Client: The target is the TonB C-terminal domain-containing protein from Acinetobacter.

Target sequence: MLNKLFFCALFLSLSGCAATQVDYIKMEKLDPYSTDKLIIDGVEFNFKDISNNENIWVYLPNITVYNSELENRYREIEFLVFIDKRGYVRHIKVYKSTGLENLDRKIVHLLINKARTKVWLKDGKPEWIVAQQKMVFIPE

Starting minibinder: MKKLKLVTIYLMNAFHYKKGDENYYKMQLFTKKGKKVFEKSVLFKDPPTKEEQEKAFEEFVEEAKKFLKQ

Folding the sequences together gives this model.
């Protein structure tokens, strides 16, 4: 039955279309005061403390959200952002969800694919960093 | 019904730092373009616990909301 190959190809296409998965971590595993290095895919990231009143984002994509999607409530997301030497987001670990999986996914996808951060230097050389970030969504 | 209203997205930093023997939990509100528009620091005797940080942040969000509606 060679015609059944259509169904197999269709199934592979559907299973391969999951573009963005959110990496959730539990808060009890998080130590926001840790300066320890973190390793993702063999790359060592240095924890960066953003205590100097800095917004890290050089370019932040538009995220379209309507009041009805938030159920007229404040929503917040808290995450670790893993940033390469060129200011691109390589990975995100979410430890506080907005409570809306689709919104979490939209945020993570846009940050990984379109956002740019500043580049941090250590002794004049750019470094791989991980930083704690928070976003809030305020219904109007 | 007309158009659905969009929400405004704000960026926040929230972090603990020490200054001498004092422990501060600082919270900052930035516009999407990076301008700091509101901030608050809370002093703790010891490094703030997760619960203390969460409570302080919830209060900060409410204060920021009031600030932004002025």
């Amino acid at each position: 039955m060679l015609n059944k190959l259509f169904f197999c190809a269709l199934f592979l296409s559907l299973s391969g279309c999951a573009a963005t998965q959110v990496d959730y971590i539990k808060m009890e595993k998080l130590d926001p005061y840790s300066t320890d290095k973190l390793i993702i895919d063999g790359v060592e990231f240095n924890f960066k403390d953003i205590s100097n009143n800095e917004n890290i984002w050089v370019y932040l994509p538009n995220i379209t959200v309507y009041n009805s999607e938030l159920e007229n409530r404040y929503r917040e997301i808290e995450f670790l952002v893993f940033i390469d030497k060129r200011g691109y987001v390589r990975h995100i670990k979410v430890y506080k969800s907005t409570g809306l999986e689709n919104l979490d996914r939209k945020i993570v996808h846009l940050l990984i694919n379109k956002a740019r951060t500043k580049v941090w230097l250590k002794d004049g050389k750019p470094e791989w960093i991980v930083a704690q970030q928070k976003m809030v969504f305020i219904p109007e | 019904m007309k158009k659905l209203k969009l929400v405004t997205i704000y960026l926040m930093n929230a972090f603990h730092y020490k200054k001498g023997d004092e422990n501060y939990y600082k919270m900052q509100l930035f516009t999407k373009k990076g301008k700091k528009v509101f901030e608050k620091s809370v002093l703790f005797k010891d490094p703030p616990t997760k619960e203390e940080q969460e409570k302080a942040f919830e209060e900060f969000v409410e204060e920021a909301k009031k600030f932004l509606k002025q």

Consultant: Every structure and outcome discussed here is computed, and none comes from a measurement.

Client: What does the binder mutation L4D do?

Consultant: The predicted effect is positive, so this variant becomes the running best. Leu4, in a loop near the binder's N-terminus, only rests against target Tyr66. Asp4 keeps that contact and adds hydrogen bonds to the target's Ser68 side chain and the backbone of Asn67 and Ser68. Those residues lie in a helix, and a short carboxylate probably suits the donors exposed at its start.

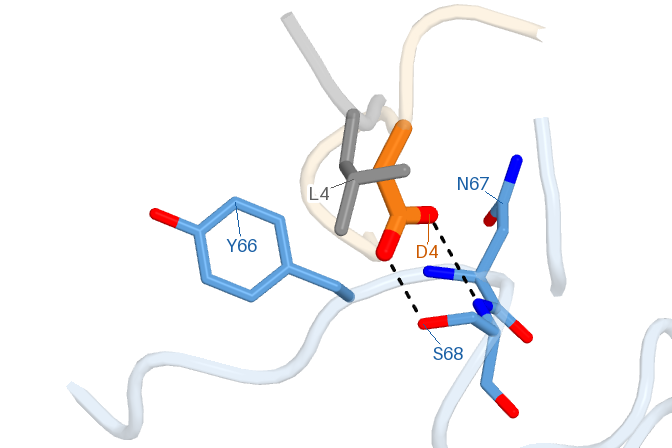
L4D beside target Tyr66, Asn67 and Ser68, with the old side chain gray, the new one orange and target residues blue. Dashes in these pictures mark polar contacts in a single prediction; the text counts only contacts that most of the models share.

Client: How about I9P together with M12F?

Consultant: That is a predicted gain, and both are carried forward. In the binder's loop, Pro9 meets the same hydrophobic target residues as isoleucine: Ile63, Met135 and Phe137. On the binder's first strand, Phe12 keeps the backbone hydrogen bond to target Lys134 but gives up methionine's contact with Val136. Binder Val7 also loses some contacts. Proline may stiffen the approach to the strand, but the contacts don't explain the gain, and neither mutation can be credited alone.

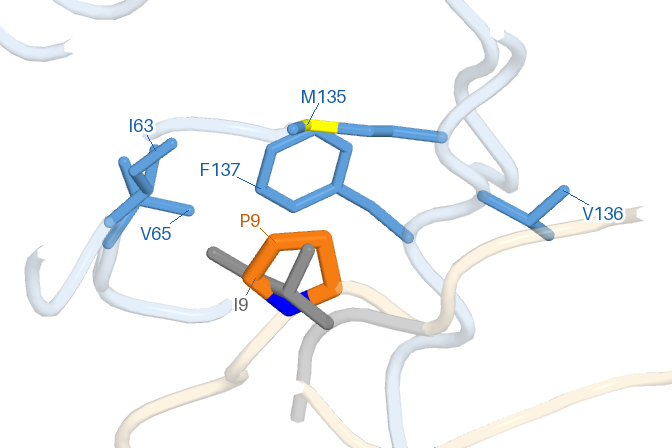
I9P with target Ile63, Val65, Met135, Val136 and Phe137.

Client: And P9E with N13H?

Consultant: This variant scores far below the running best and is dropped. Glu9 retains target Phe137 but loses Ile63 and Met135. His13, on the first strand, stays against target Glu54 and adds a hydrogen bond to its backbone. The likelier culprit is a charged glutamate on a greasy patch, although the two mutations aren't separated.

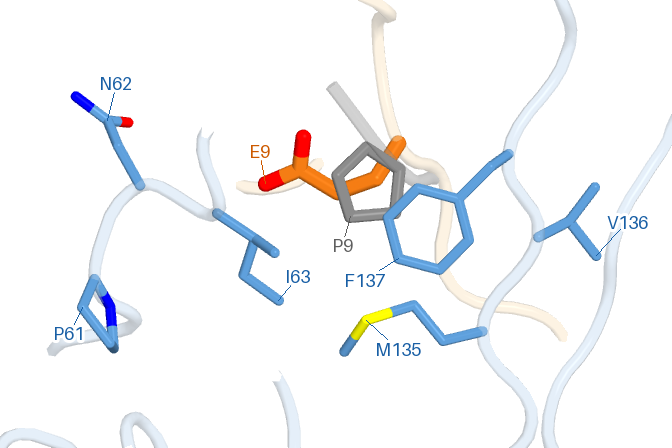
P9E with nearby target residues, including Ile63, Met135 and Phe137.

Client: What happens with H16P?

Consultant: It is predicted to be helpful and joins the running best. Position 16 is on the binder's first strand, where neither histidine nor proline makes lasting contact with the target. Elsewhere, binder Phe12 picks up target Val136 while binder Val7 leaves target Phe137. An indirect effect on the binder's shape is possible, but the contacts offer no clear reason.

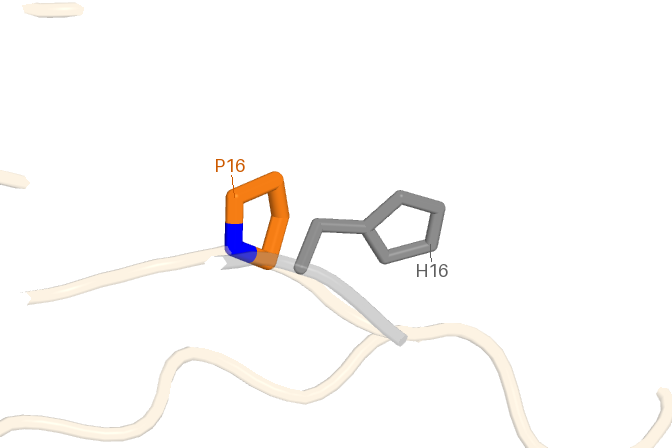
H16P on the binder, with no target residue close enough to be drawn.

Client: How does P9L with E58L compare?

Consultant: It is a large predicted loss, so neither is kept. Leu9 reaches target Ile63, Met135 and Phe137 just as proline does. Position 58, in the binder's helix, only grazes target Tyr74 with either side chain, while neighbouring binder Phe57 loses Tyr74. These contacts leave the size of the loss unexplained. If position 9 is responsible, proline's shape may matter more than hydrophobicity alone.

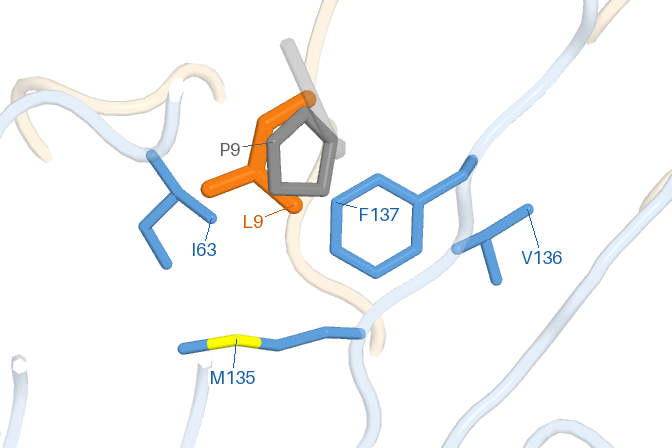
P9L with target Ile63, Met135, Val136 and Phe137.

Client: What about V7Y and F30R?

Consultant: Together they are predicted to be very harmful, and the running best stands. In the loop, Tyr7 preserves valine's backbone hydrogen bond to target Val65 and its contacts with Asn67 and Leu70. It also reaches Ile138 and Pro139 and hydrogen-bonds to the Glu140 backbone. Arg30, on the binder's second strand, loses phenylalanine's faint contact with target Glu54. The binder shifts, taking its Lys32 off target Leu60 and its Phe57 off target Tyr74 and Glu76. The local gains may come at the expense of the overall fit, though either mutation could cause the movement.

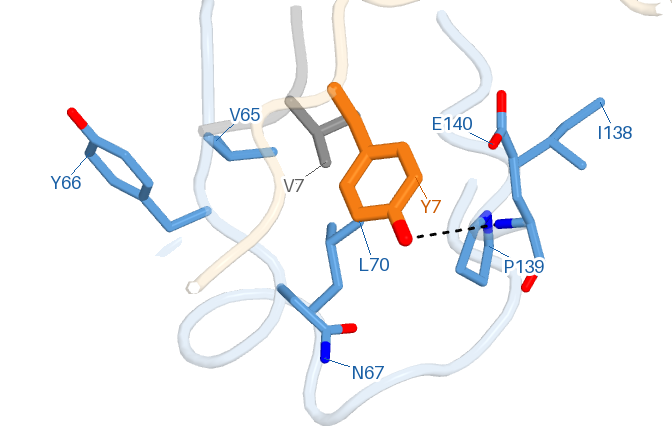
V7Y among target residues including Val65, Asn67, Leu70, Ile138, Pro139 and Glu140.

Client: Suppose the mutations are L11F and K50G?

Consultant: That variant is expected to be a much weaker binder and is set aside. Leu11, on the first strand, nestles against target Trp57, Leu60 and Met135, and Phe11 has the same partners. In the helix, Gly50 gives up only lysine's marginal contact with target Met27. The rigid ring may fit the hydrophobic patch poorly, or glycine may destabilize the helix. The contacts can't distinguish these explanations.

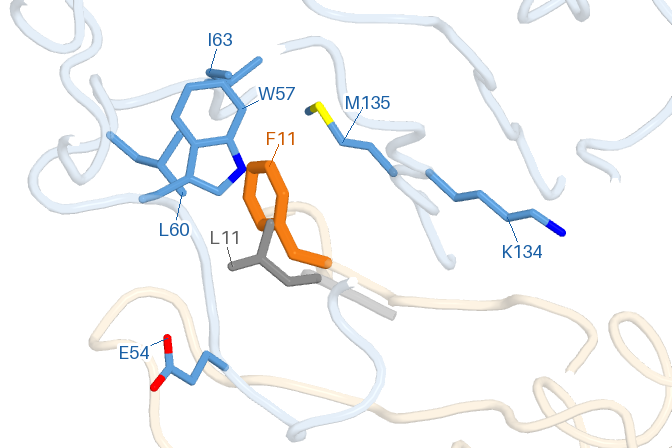
L11F with surrounding target residues, including Trp57, Leu60 and Met135.

Client: What is the effect of D4R?

Consultant: The predicted effect is negative, so Asp4 stays. Arg4 still lies against target Tyr66, but the hydrogen bonds to Asn67 and Ser68 disappear. Like the original leucine, arginine has no side-chain acceptor to offer, which supports the idea that aspartate's advantage comes from those bonds.

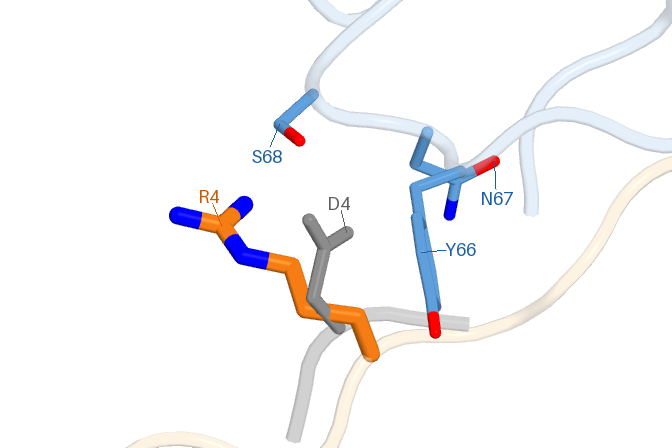
D4R with target Tyr66, Asn67 and Ser68.

Client: And K32T?

Consultant: It is predicted to be harmless, scoring about level with the running best, and isn't adopted. From a binder loop, Lys32 leans on target Leu60 and hydrogen-bonds to that residue's backbone and to Asn62. Thr32 keeps only the nonpolar contact with Leu60. The lysine's hydrogen bonds therefore seem to add little, perhaps because water satisfies these groups equally well.

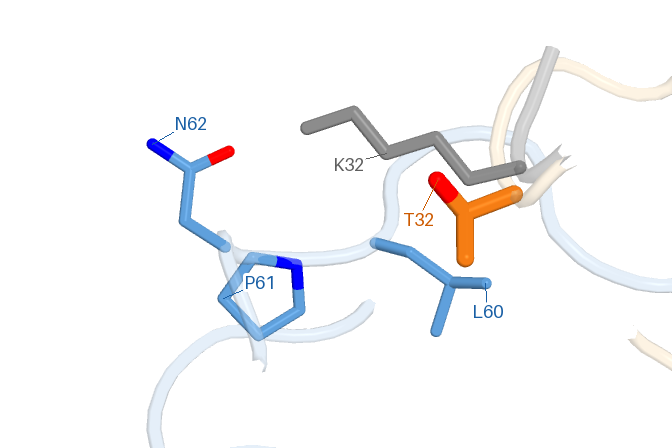
K32T with target Leu60, Pro61 and Asn62.

Client: How does P9F fare?

Consultant: It scores far below the running best, which keeps Pro9. Phe9 contacts target Leu60 as well as Ile63, Met135 and Phe137. However, the binder settles differently, with its Phe12 leaving target Val136 and its Phe57 leaving target Tyr74 and Glu76. Here position 9 alone is responsible. The large ring probably needs more room than this patch offers without displacing the binder.

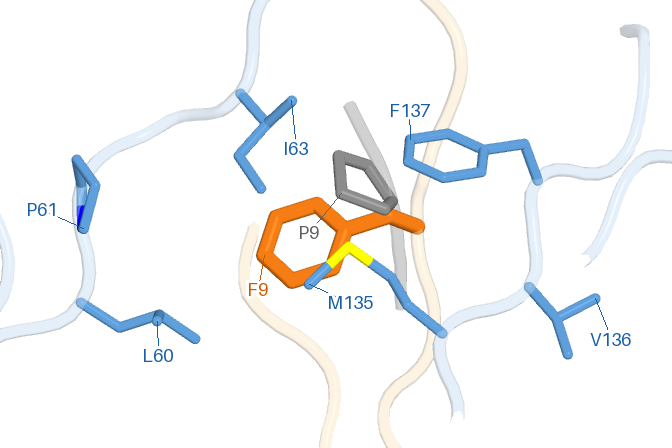
P9F with target residues including Leu60, Ile63, Met135 and Phe137.

Client: What comes of L11M?

Consultant: A large predicted loss, so Leu11 remains. Met11 still touches target Leu60 and Met135 but no longer meets Trp57. Methionine is hydrophobic and similar in size, yet unbranched and more flexible. Leucine's branched tip seems to fit this patch particularly well, which would also be consistent with the result for the Phe11 variant.

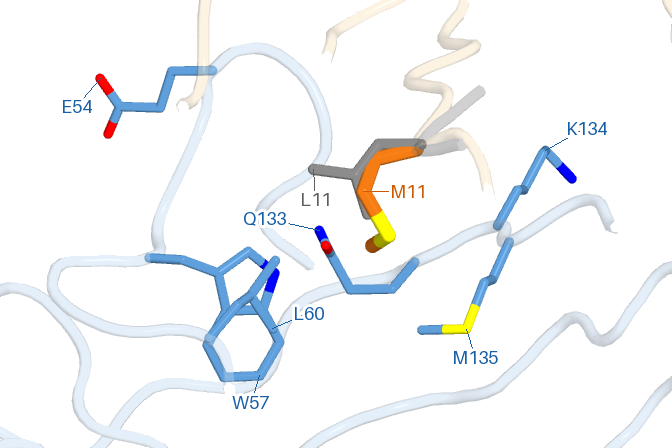
L11M with target residues including Trp57, Leu60 and Met135.

Client: What about K5D paired with L6E?

Consultant: The predicted effect is strongly negative, and both are discarded. Asp5 keeps the loop's backbone hydrogen bond to target Asn67 but loses lysine's salt bridge to Glu140. Glu6 lies against target Thr64 and Tyr66, as leucine does, and binder Phe57 loses target Lys134. Repulsion from Glu140 and poorer nonpolar cover for Tyr66 are both plausible causes, and this pair can't separate them.

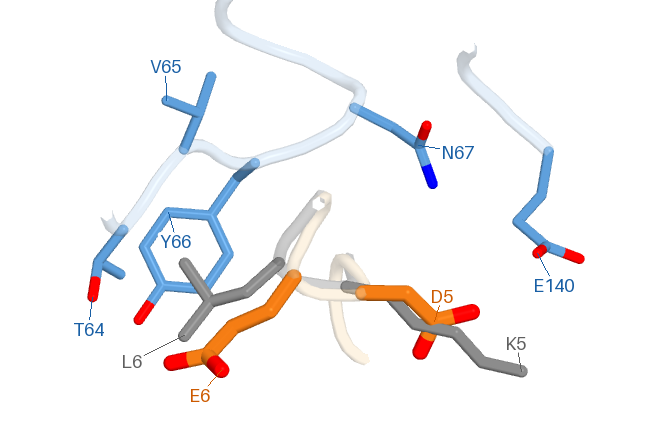
K5D and L6E with target Thr64, Val65, Tyr66, Asn67 and Glu140.

Client: And F12E with K65W?

Consultant: This is expected to be a much weaker binder, so the running best is unchanged. Glu12 keeps the strand's backbone hydrogen bond and forms a salt bridge with target Lys134, but loses Val136. In the helix, Trp65 finds no stable partner, whereas Lys65 touches target Ile138. The binder also moves, with its Lys32 slipping off target Leu60 and its Phe57 off target Tyr74 and Glu76. Whichever mutation drives this, the new salt bridge doesn't make up for it.

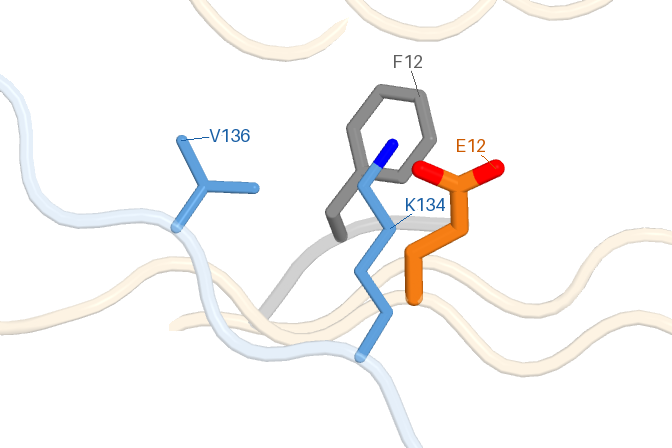
F12E with target Lys134 and Val136.

Client: How do F12V and F57P do?

Consultant: They are predicted to be harmful as a pair and aren't kept. Val12 preserves phenylalanine's contacts with target Lys134 and Val136. Binder Phe57 spreads from the helix across target Tyr74, Glu76, Lys134 and Val136, while Pro57 merely brushes Lys134. Losing that aromatic surface and putting proline in a helix is the likelier explanation, although valine may contribute.

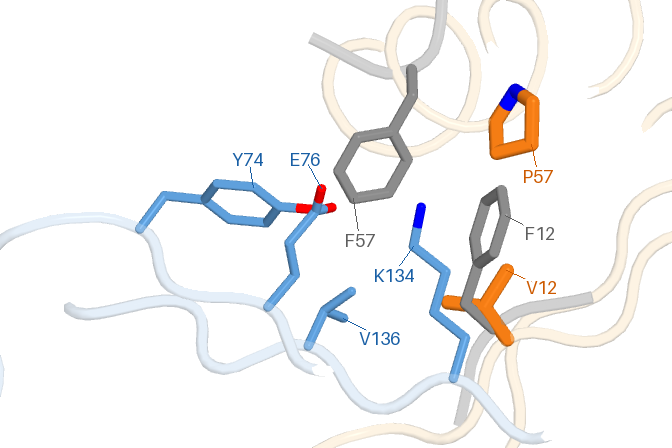
F12V and F57P with target Tyr74, Glu76, Lys134 and Val136.

Client: What does K32L with V61I give?

Consultant: It gives a predicted gain, and both enter the running best. Leu32 trades lysine's hydrogen bonds for side-chain contact with target Leu60, Asn62 and Ile63. In the helix, Ile61 keeps valine's contact with target Tyr74 and meets Val136 in place of Ile138. Binder Tyr10 also gains target Val136 and binder Lys65 gains Tyr74, while binder Phe12 and Phe57 lose Val136 and Glu76, respectively. A better nonpolar fit may be the reason, but each mutation's share is unknown.

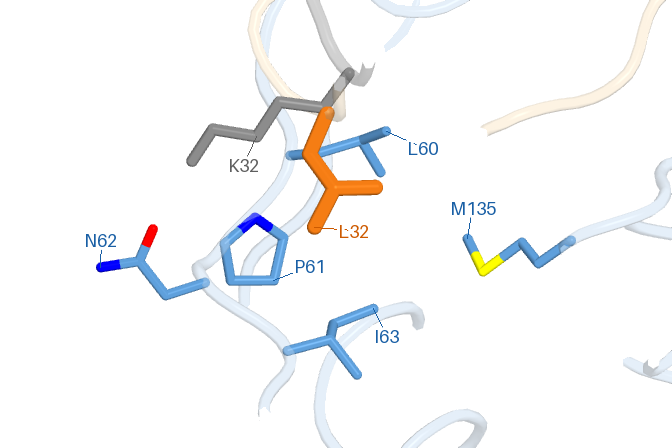
K32L with target Leu60, Pro61, Asn62, Ile63 and Met135.

Client: How about Y10W?

Consultant: It scores below the running best, so Tyr10 stays. On the first strand, Trp10 makes the same backbone hydrogen bond to target Val136 and the same contacts with Val136 and Ile138. The bigger ring gains no new partner, and the contacts don't account for the loss.

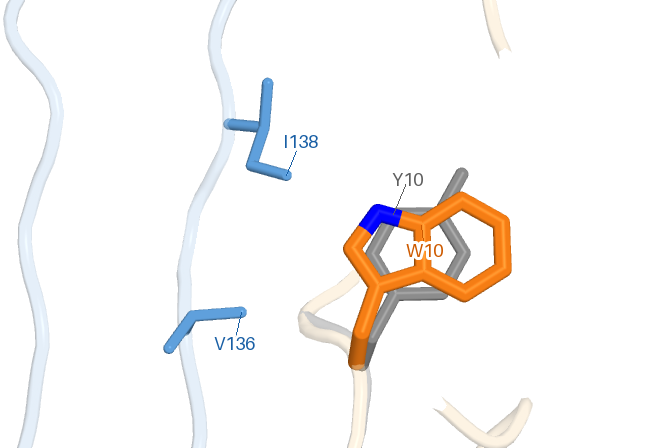
Y10W with target Val136 and Ile138.

Client: And K65Q?

Consultant: The predicted effect is neutral, and Lys65 is retained. From the binder's helix, Gln65 still touches target Ile138 but loses Tyr74. Neither that contact nor the positive charge appears essential.

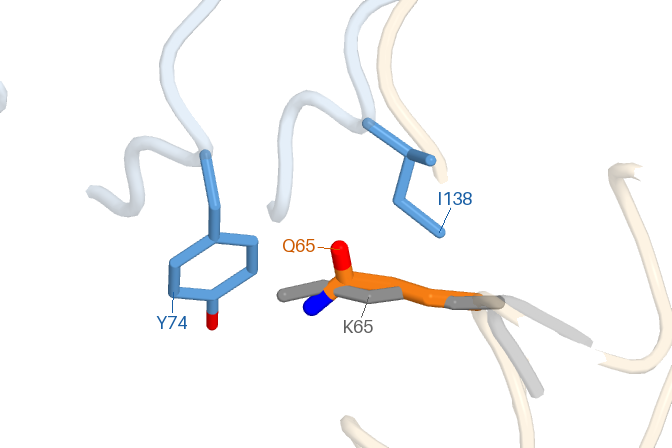
K65Q with target Tyr74 and Ile138.

Client: Which variant is best overall?

Consultant: The one carrying L4D, I9P, M12F, H16P, K32L and V61I. It is expected to be a much stronger binder than the start, and its interface is predicted with confidence.

Its sequence: MKKDKLVTPYLFNAFPYKKGDENYYKMQLFTLKGKKVFEKSVLFKDPPTKEEQEKAFEEFIEEAKKFLKQ

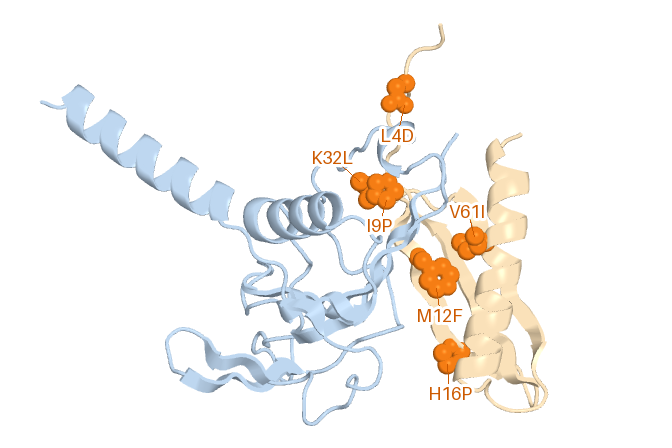
The whole final complex, with the target pale blue, the binder pale orange and side chains that differ from the start as orange spheres.

Client: So what does this target want from a binder?

Consultant: The predictions favor an extended segment whose backbone pairs with the target, from binder positions 5 and 7 to target Asn67 and Val65, and from positions 10 and 12 to Val136 and Lys134. Along it, they favor a short hydrogen-bond acceptor, aspartate, at 4; compact proline at 9 against target Ile63, Met135 and Phe137; and leucine at 11 against target Trp57, Leu60 and Met135. Tyrosine is preferred to tryptophan at 10, and proline to histidine at 16, away from the interface.

Paired mutations give less certain support to the binder's Lys5 and its hydrophobic Leu6, Val7, Phe12, Leu32, Phe57 and Ile61. Position 65 accepts lysine or glutamine.

The predictions argue against arginine at 4, phenylalanine at 9 and even conservative methionine at 11. More tentatively, they disfavor acidic side chains at 5, 6, 9 and 12, and glycine or proline in the helix. Bulk calls for caution too, since variants that add local contacts while shifting the whole binder score much lower.